# Designing a minibinder against an integrase DNA-binding domain-containing protein

The target is an integrase DNA-binding domain-containing protein from Alphaproteobacteria.

Target sequence: MATGKISKRTVDAFRDEGTAGFLWDVDLKGFGLKVTTAGNAIYVLQYRLGGREAKTRRFTIGNHGSPWTPVTARTEAERLSIFVAQGIDPQEVDRQRRREAVDLAFSTYVGTFANSYRGSGWANLIERSAKLHITPILGSKPLPNITRADVVSVFDRMPDAQAANRRNVFAVLRRMFKWAVTPN

Starting binder: DDDDDEEFEELMKQYILMQLKIIVEKAGFENFEEERDYLEEWREKNYPDDPAARQELDDFLARRKEEWANQ

Backbone model:
């Protein structure tokens, strides 16, 4: 179990040893640097919530060097330690923040997609299909929350007499989803 | 009908992949374990008992594990 004051010098020395493991800070309990077998250096805070029987947990702060320095990582670890002292789990706060960050409404995404096709032969079909058939059902929903049943509902609400419109909606959705997964 | 079902399943696979990529882009995970735990919770909530979503997540996580290892 390696210990020392986490600083540029001690981090560099610990990494130069070439062994995966942890360097634990002597001044801030639970603050440490993890070096992986691949040589990556990652700042962490290890902590417990609750009594002596509580499970040890480890929060990842981030990579040494880009963007974190020993000083900025220590400051963040001190901030997280305040949450722990208040009985607040930093991992749960972080998970909630990430869920909020991904709550992107489908209608916003459709707008971005339609704009990328402005001036093409597809633009009118995309705009019409989205306005009439897609956005009324999916538009207000966060992207991660749209389920298989929601997608089915787009088609189920279209009358049987509109088979060509169903094929058009399918084509728009397929192109939209393919566009989203295509590397730039 | 069988062709329609196959086309719809392919559409859903593409959509699930889109969801996974956007989540990873926006969430800013710091390591593979954090990403895996988040995405498994997300799949269970939004695609319970969905074999296609299970398969797409498994394939996605296998690729992501390799990508994390090569950073």
């Amino acid at each position: 179990m390696a210990t020392g004051k986490i600083s540029k010098r001690t981090v560099d020395a610990f990494r130069d040893e070439g062994t995966a493991g942890f360097l634990w800070d002597v001044d801030l309990k639970g603050f440490g640097l993890k070096v992986t077998t691949a040589g990556n250096a990652i700042y962490v805070l290890q902590y417990r919530l609750g009594g002596r029987e509580a499970k040890t947990r480890r929060f990842t702060i981030g990579n040494h060097g880009s963007p974190w320095t020993p000083v900025t990582a220590r400051t963040e670890a001190e901030r997280l330690s305040i949450f722990v002292a208040q009985g607040i789990d930093p991992q749960e706060v972080d998970r909630q923040r990430r869920r909020e960050a991904v709550d992107l409404a489908f209608s916003t995404y459709v707008g971005t997609f339609a704009n990328s096709y402005r001036g093409s032969g597809w633009a009118n079909l995309i705009e019409r299909s989205a306005k009439l058939h897609i956005t009324p059902i999916l538009g207000s929903k966060p992207l991660p929350n749209i389920t298989r049943a929601d997608v089915v509902s787009v088609f189920d609400r279209m009358p049987d007499a509109q088979a060509a419109n169903r094929r058009n909606v399918f084509a728009v959705l397929r192109r939209m989803f393919k566009w989203a997964v295509t590397p730039n | 009908d069988d062709d329609d079902d196959e086309e719809f399943e392919e559409l859903m696979k593409q959509y699930i992949l889109m969801q996974l990529k956007i989540i990873v882009e926006k969430a800013g995970f710091e390591n593979f374990e954090e990403e895996r735990d988040y995405l498994e919770e997300w799949r269970e909530k939004n695609y319970p008992d969905d074999p296609a979503a299970r398969q797409e997540l498994d394939d996605f996580l296998a690729r992501r594990k390799e990508e994390w290892a090569n950073q």

Every structure and outcome here is a computed prediction, and none rests on a binding measurement.

## Round 1

Q: What does I22T, in the binder's first helix, do?

A: The design is predicted to bind more weakly than the starting binder, which remains the running best. I22 packs against target Y109 and L143, whereas threonine keeps only L143. A smaller, more polar side chain probably covers this hydrophobic patch less well. Binder A27 also loses target R98.

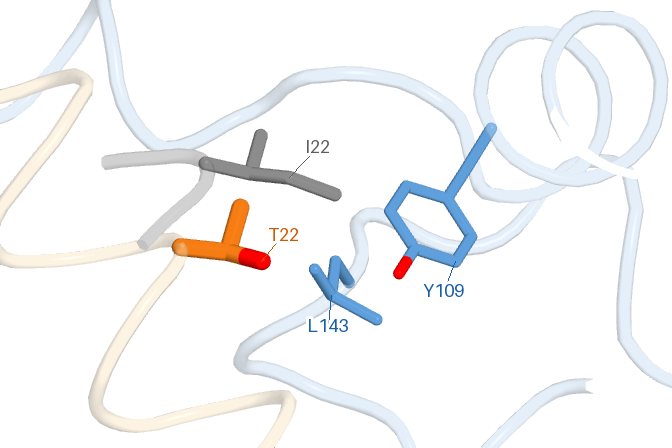
I22T beside target Y109 and L143, with the old side chain gray, the new one orange and target residues blue. In every panel, a dashed line is a polar contact in that particular model; the text counts only contacts that most of the models share.

## Round 2

Q: How does D50N, in a binder loop, fare?

A: It is predicted to bind much more weakly and is dropped. D50 forms a salt bridge with target R148, which neutral asparagine cannot make. That loss is a plausible cause, but the variant yields no reliable pose, so its contacts are unknown.

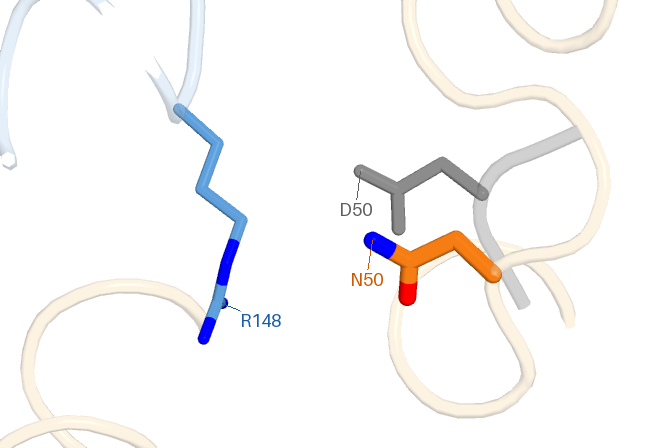
D50N with target R148.

## Round 3

Q: What follows from K45E in the second helix?

A: Predicted binding is about the same, and the change is not kept. Neither lysine nor glutamate touches the target consistently, which may explain why reversing the charge matters little. Contacts with target R98 and R99 lapse elsewhere without evident cost.

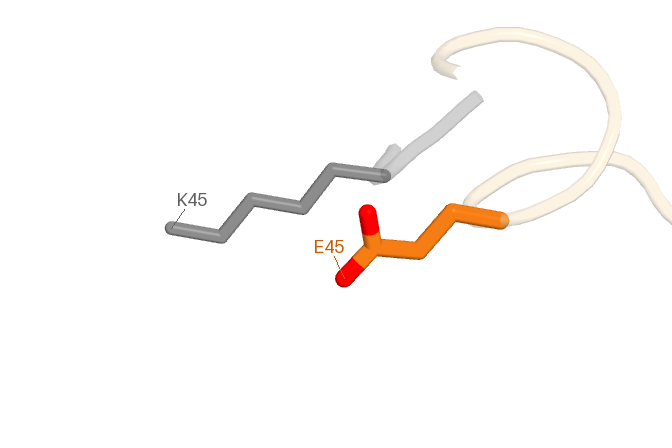
K45E, with no target residue near enough to draw.

## Round 4

Q: How does Q14L, in the first helix, compare?

A: This design is predicted to bind more tightly and becomes the running best. Q14 grazes target R174, F177 and V181; leucine does likewise and also brushes K178. The contacts change too little to explain the gain, though leucine may suit this partly hydrophobic edge and favor the helix.

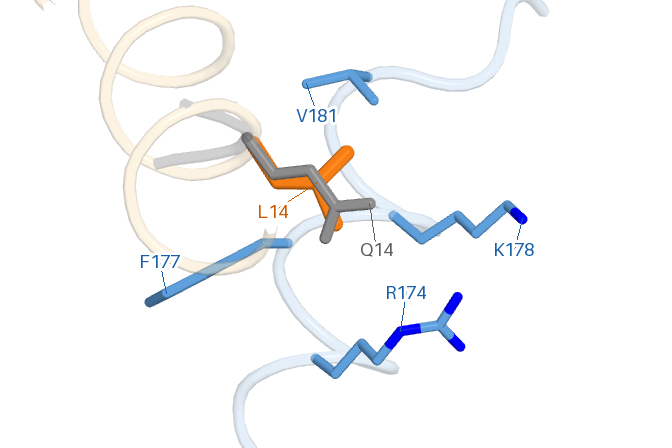
Q14L with target R174, F177, K178 and V181.

## Round 5

Q: What happens with A27M, at the end of the first helix?

A: Predicted binding hardly moves, so A27 stays. Its backbone hydrogen bond to target R98 gives way to methionine packing against target R95, apparently an even trade.

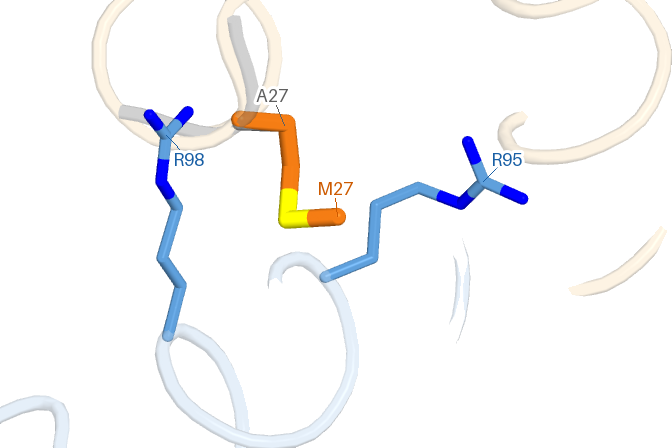
A27M with target R95 and R98, the old binder overlaid on the new pose.

## Round 6

Q: What does L11H do in the first helix?

A: The variant is predicted to bind more weakly and is set aside. L11 nestles among target F155, F170, L173, R174 and F177, while histidine retains only F170. The pose shifts, and binder Y15 loses target L143 and I146. A polar ring seems ill suited to this largely nonpolar pocket.

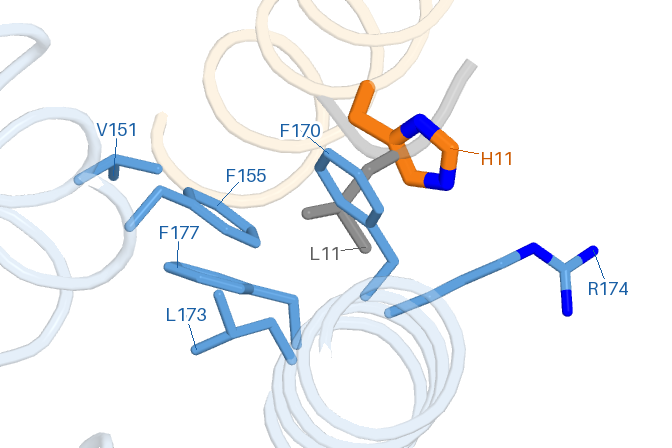
L11H with target V151, F155, F170, L173, R174 and F177.

## Round 7

Q: How does L14I+K26L, both in the first helix, fare?

A: The pair is predicted to bind more weakly than the running best, so neither is kept. Isoleucine packs against target F177 and K178, which leucine only grazes, and position 26 keeps target V102. Elsewhere, binder E34 gains a salt bridge to target R95, but binder L11, Y15 and A27 lose contacts. Neither change can be blamed alone.

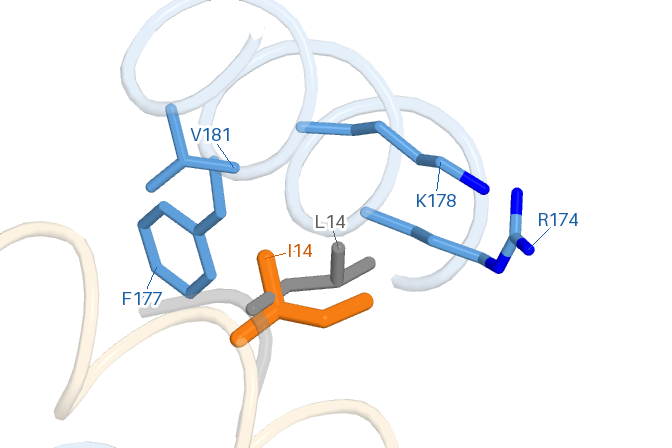
L14I with target R174, F177, K178 and V181.

## Round 8

Q: What comes of A52Y in the third helix?

A: With tyrosine, the binder is predicted to bind more weakly, and alanine stays. Both residues merely brush target R148, so the contacts do not explain the decline.

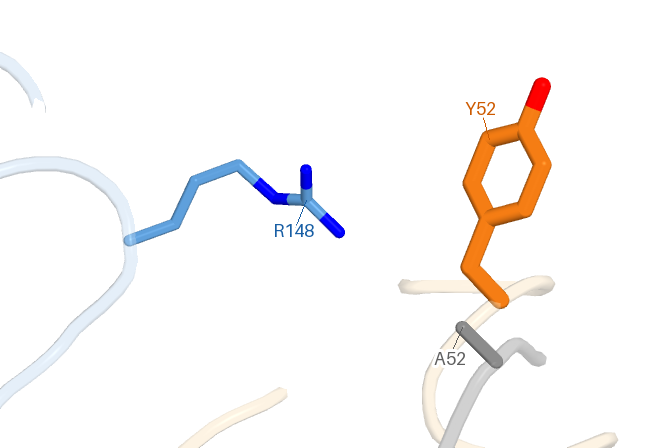
A52Y with target R148.

## Round 9

Q: How does F8I, early in the first helix, compare?

A: It is predicted to bind more weakly and is discarded. F8 spans target V151, V152 and F155, but isoleucine reaches only F155, suggesting that this patch needs the ring's breadth. A new salt bridge from binder E10 to target R174 does not make up the difference.

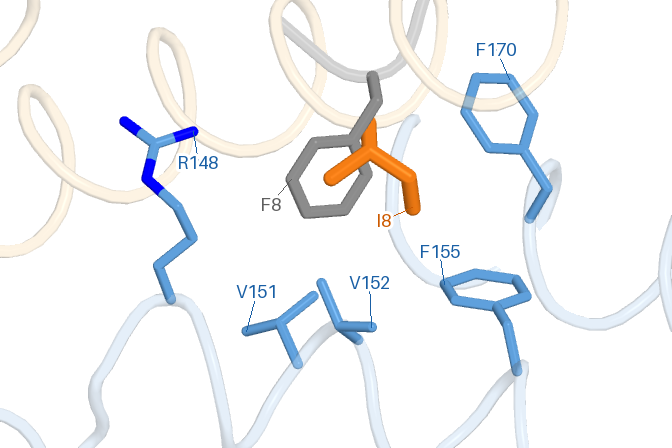
F8I with target R148, V151, V152, F155 and F170.

## Round 10

Q: What is the effect of M12F in the first helix?

A: This variant is predicted to bind far more weakly, so M12 remains. Methionine lies against target R148 and V151; phenylalanine keeps only R148, although binder Y15 gains a hydrogen bond to the target I146 backbone. A flexible chain may fit where a rigid ring cannot.

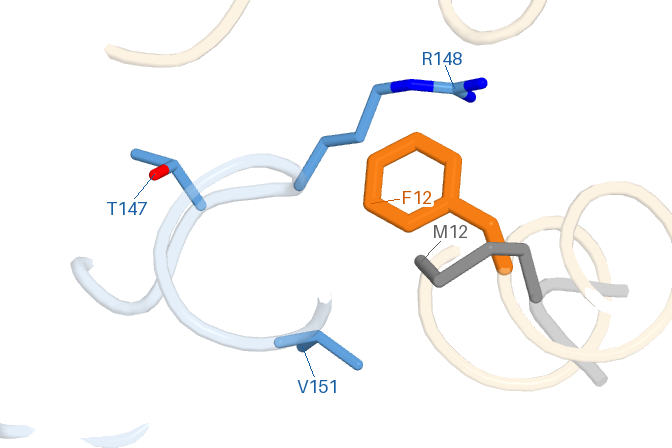
M12F with target T147, R148 and V151.

## Round 11

Q: What does D4N+Q19K do in the first helix?

A: Together they are predicted to bind much more weakly, and both are dropped. Position 4 simply moves from grazing target R167 to grazing R166. Q19 hydrogen-bonds to the backbone of target L143, P144 and I146, whereas lysine only brushes the latter two. Binder Y15, L17 and M18 also lose packing. The missing hydrogen bonds are the likelier cause, though Q19K is not tested alone.

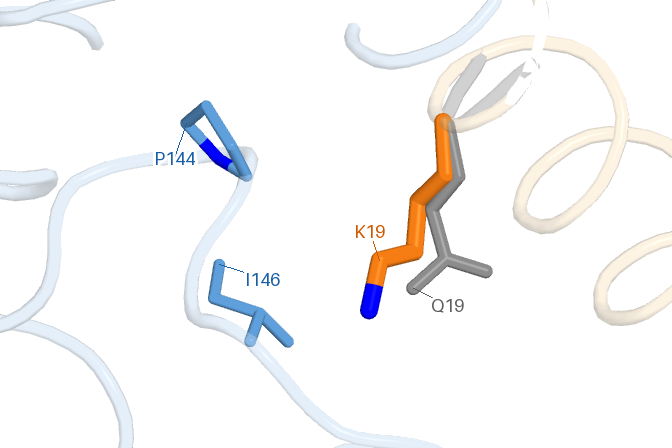
Q19K with target P144 and I146, the old binder overlaid on the new pose.

## Round 12

Q: How does M12Y, in the first helix, fare?

A: Tyrosine yields a design predicted to bind far more weakly, leaving the running best unchanged. Like phenylalanine, it keeps target R148 but loses V151. Binder Q19 also loses its hydrogen bonds to target L143 and I146, and binder I23 leaves target P144. Both results suggest that aromatic rings fit poorly here.

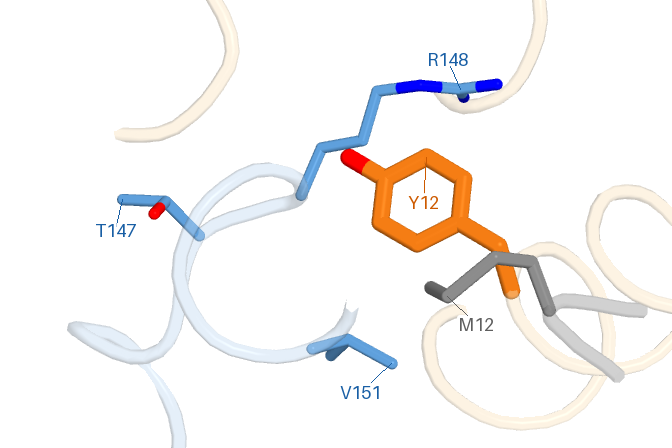
M12Y with target T147, R148 and V151.

## Round 13

Q: What follows from I23K, late in the first helix?

A: The binder is predicted to bind more weakly, and I23 stays. Isoleucine rests on target P144, while lysine finds no lasting partner. The pose shifts, making some new contacts but breaking the salt bridge from binder E9 to target R148. Nonpolar packing on the proline may help hold the helix in place.

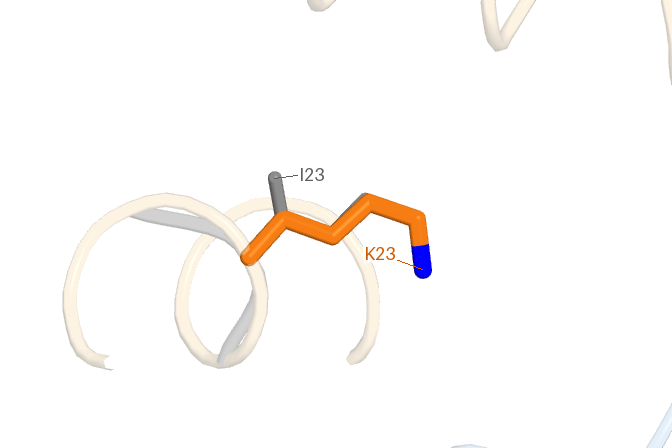
I23K, with the old binder overlaid on the new pose and no target residue near enough to draw.

## Round 14

Q: What happens with N46L in the second helix?

A: The prediction is essentially unchanged, so N46 remains. Leucine packs against target P144, N145 and T147, which asparagine only skims. Binder Y15 loses its packing on target L143, perhaps offsetting that gain.

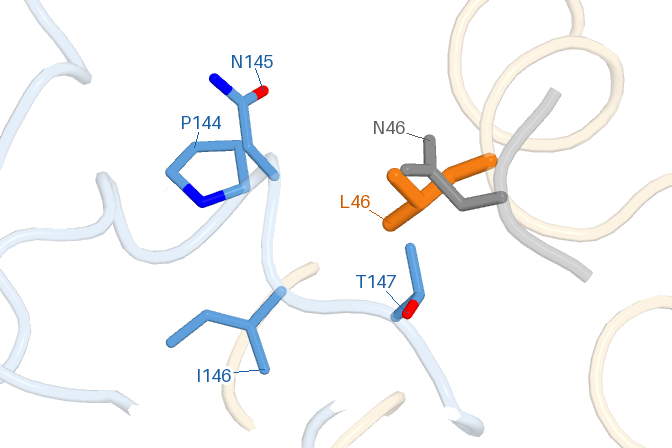
N46L with target P144, N145, I146 and T147.

## Round 15

Q: How does K26R+Y47W, in the first helix and a loop, compare?

A: The pair is predicted to bind about as tightly as the running best and is not kept. Arginine preserves lysine's charge and its packing on target V102. Tryptophan trades Y47's hydrogen bond to the target I146 backbone for packing on target R148. Their separate effects are unknown.

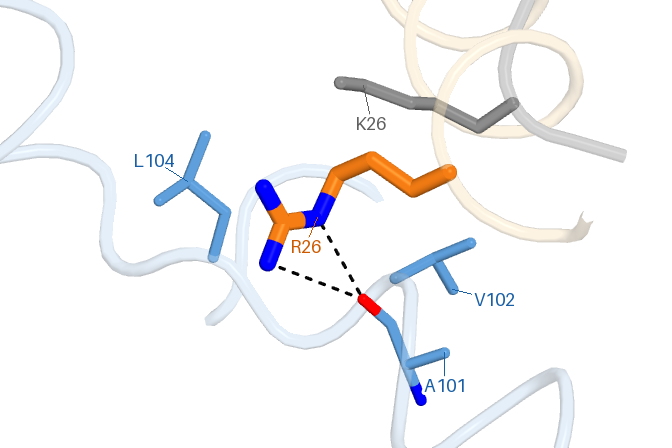
K26R with target A101, V102 and L104.

## Round 16

Q: What does Y15F+W68L, in the first and third helices, do?

A: The result is predicted to bind much more tightly and becomes the running best. Without tyrosine's hydroxyl, F15 gives up the hydrogen bond and packing with target L143, keeps I146 and F177, and adds V151. Binder N46 now hydrogen-bonds to the backbone of target P144 and I146, and binder Y47 packs on target R148.

Position 68 has no consistent target contact before or after. A fully nonpolar ring settling into a hydrophobic pocket could explain the gain, but W68L may act through the binder's fold, and neither change is isolated.

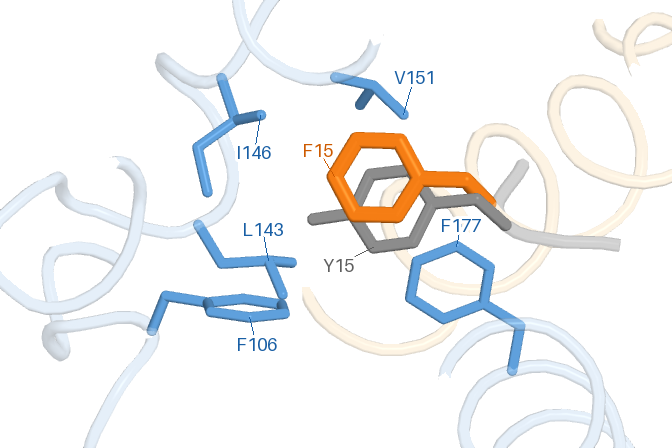
Y15F with target F106, L143, I146, V151 and F177.

## Round 17

Q: What comes of G28A+E30M, in the loop after the first helix?

A: Predicted binding stays level, and neither change is carried forward. G28 grazes target R98, but A28 has no stable contact, nor does either residue at position 30. Binder K26 gains packing on target L104. This loop appears peripheral.

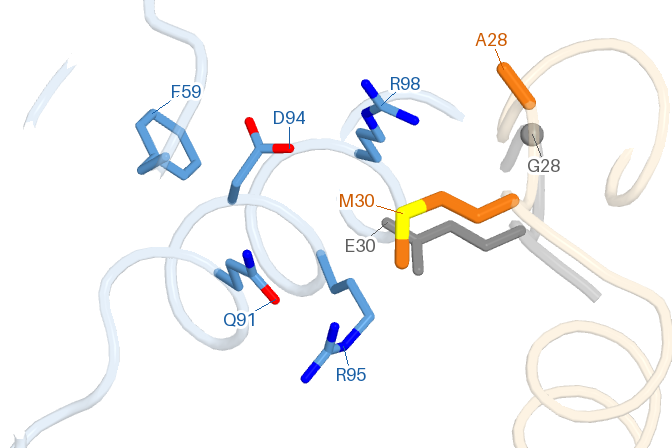
G28A+E30M with target F59, Q91, D94, R95 and R98.

## What the target wants

The best design carries Q14L+Y15F+W68L. It has a confidently modelled interface and is predicted to bind much more tightly than the start.

Final binder: DDDDDEEFEELMKLFILMQLKIIVEKAGFENFEEERDYLEEWREKNYPDDPAARQELDDFLARRKEELANQ

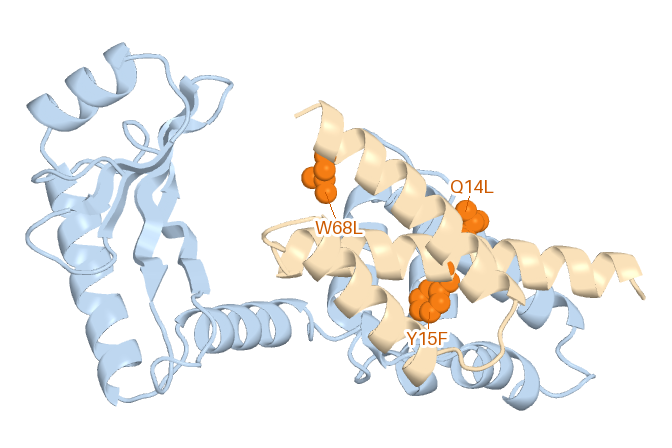
The final complex, with the target pale blue, the binder pale orange and side chains that differ from the start as orange spheres.

The predictions favor a hydrophobic face on the binder's first helix. That means a broad ring at 8 for target V151, V152 and F155, leucine at 11 for the pocket around target F170 and F177, and flexible methionine at 12. Leucine is favored at 14, as is phenylalanine at 15, at least alongside L68. Binder M18 and I22 cover target Y109 and L143, and binder I23 covers target P144.

Polar groups complete the modelled interface. Binder Q19, W42 and N46 hydrogen-bond to the target backbone between L143 and I146, while binder E9 and D50 supply negative charge for target R148.

The predictions argue against polar replacements at 11, 22 and 23, a smaller residue at 8, aromatic rings at 12, tyrosine at 52, neutralizing D50 and, less certainly, lysine at 19.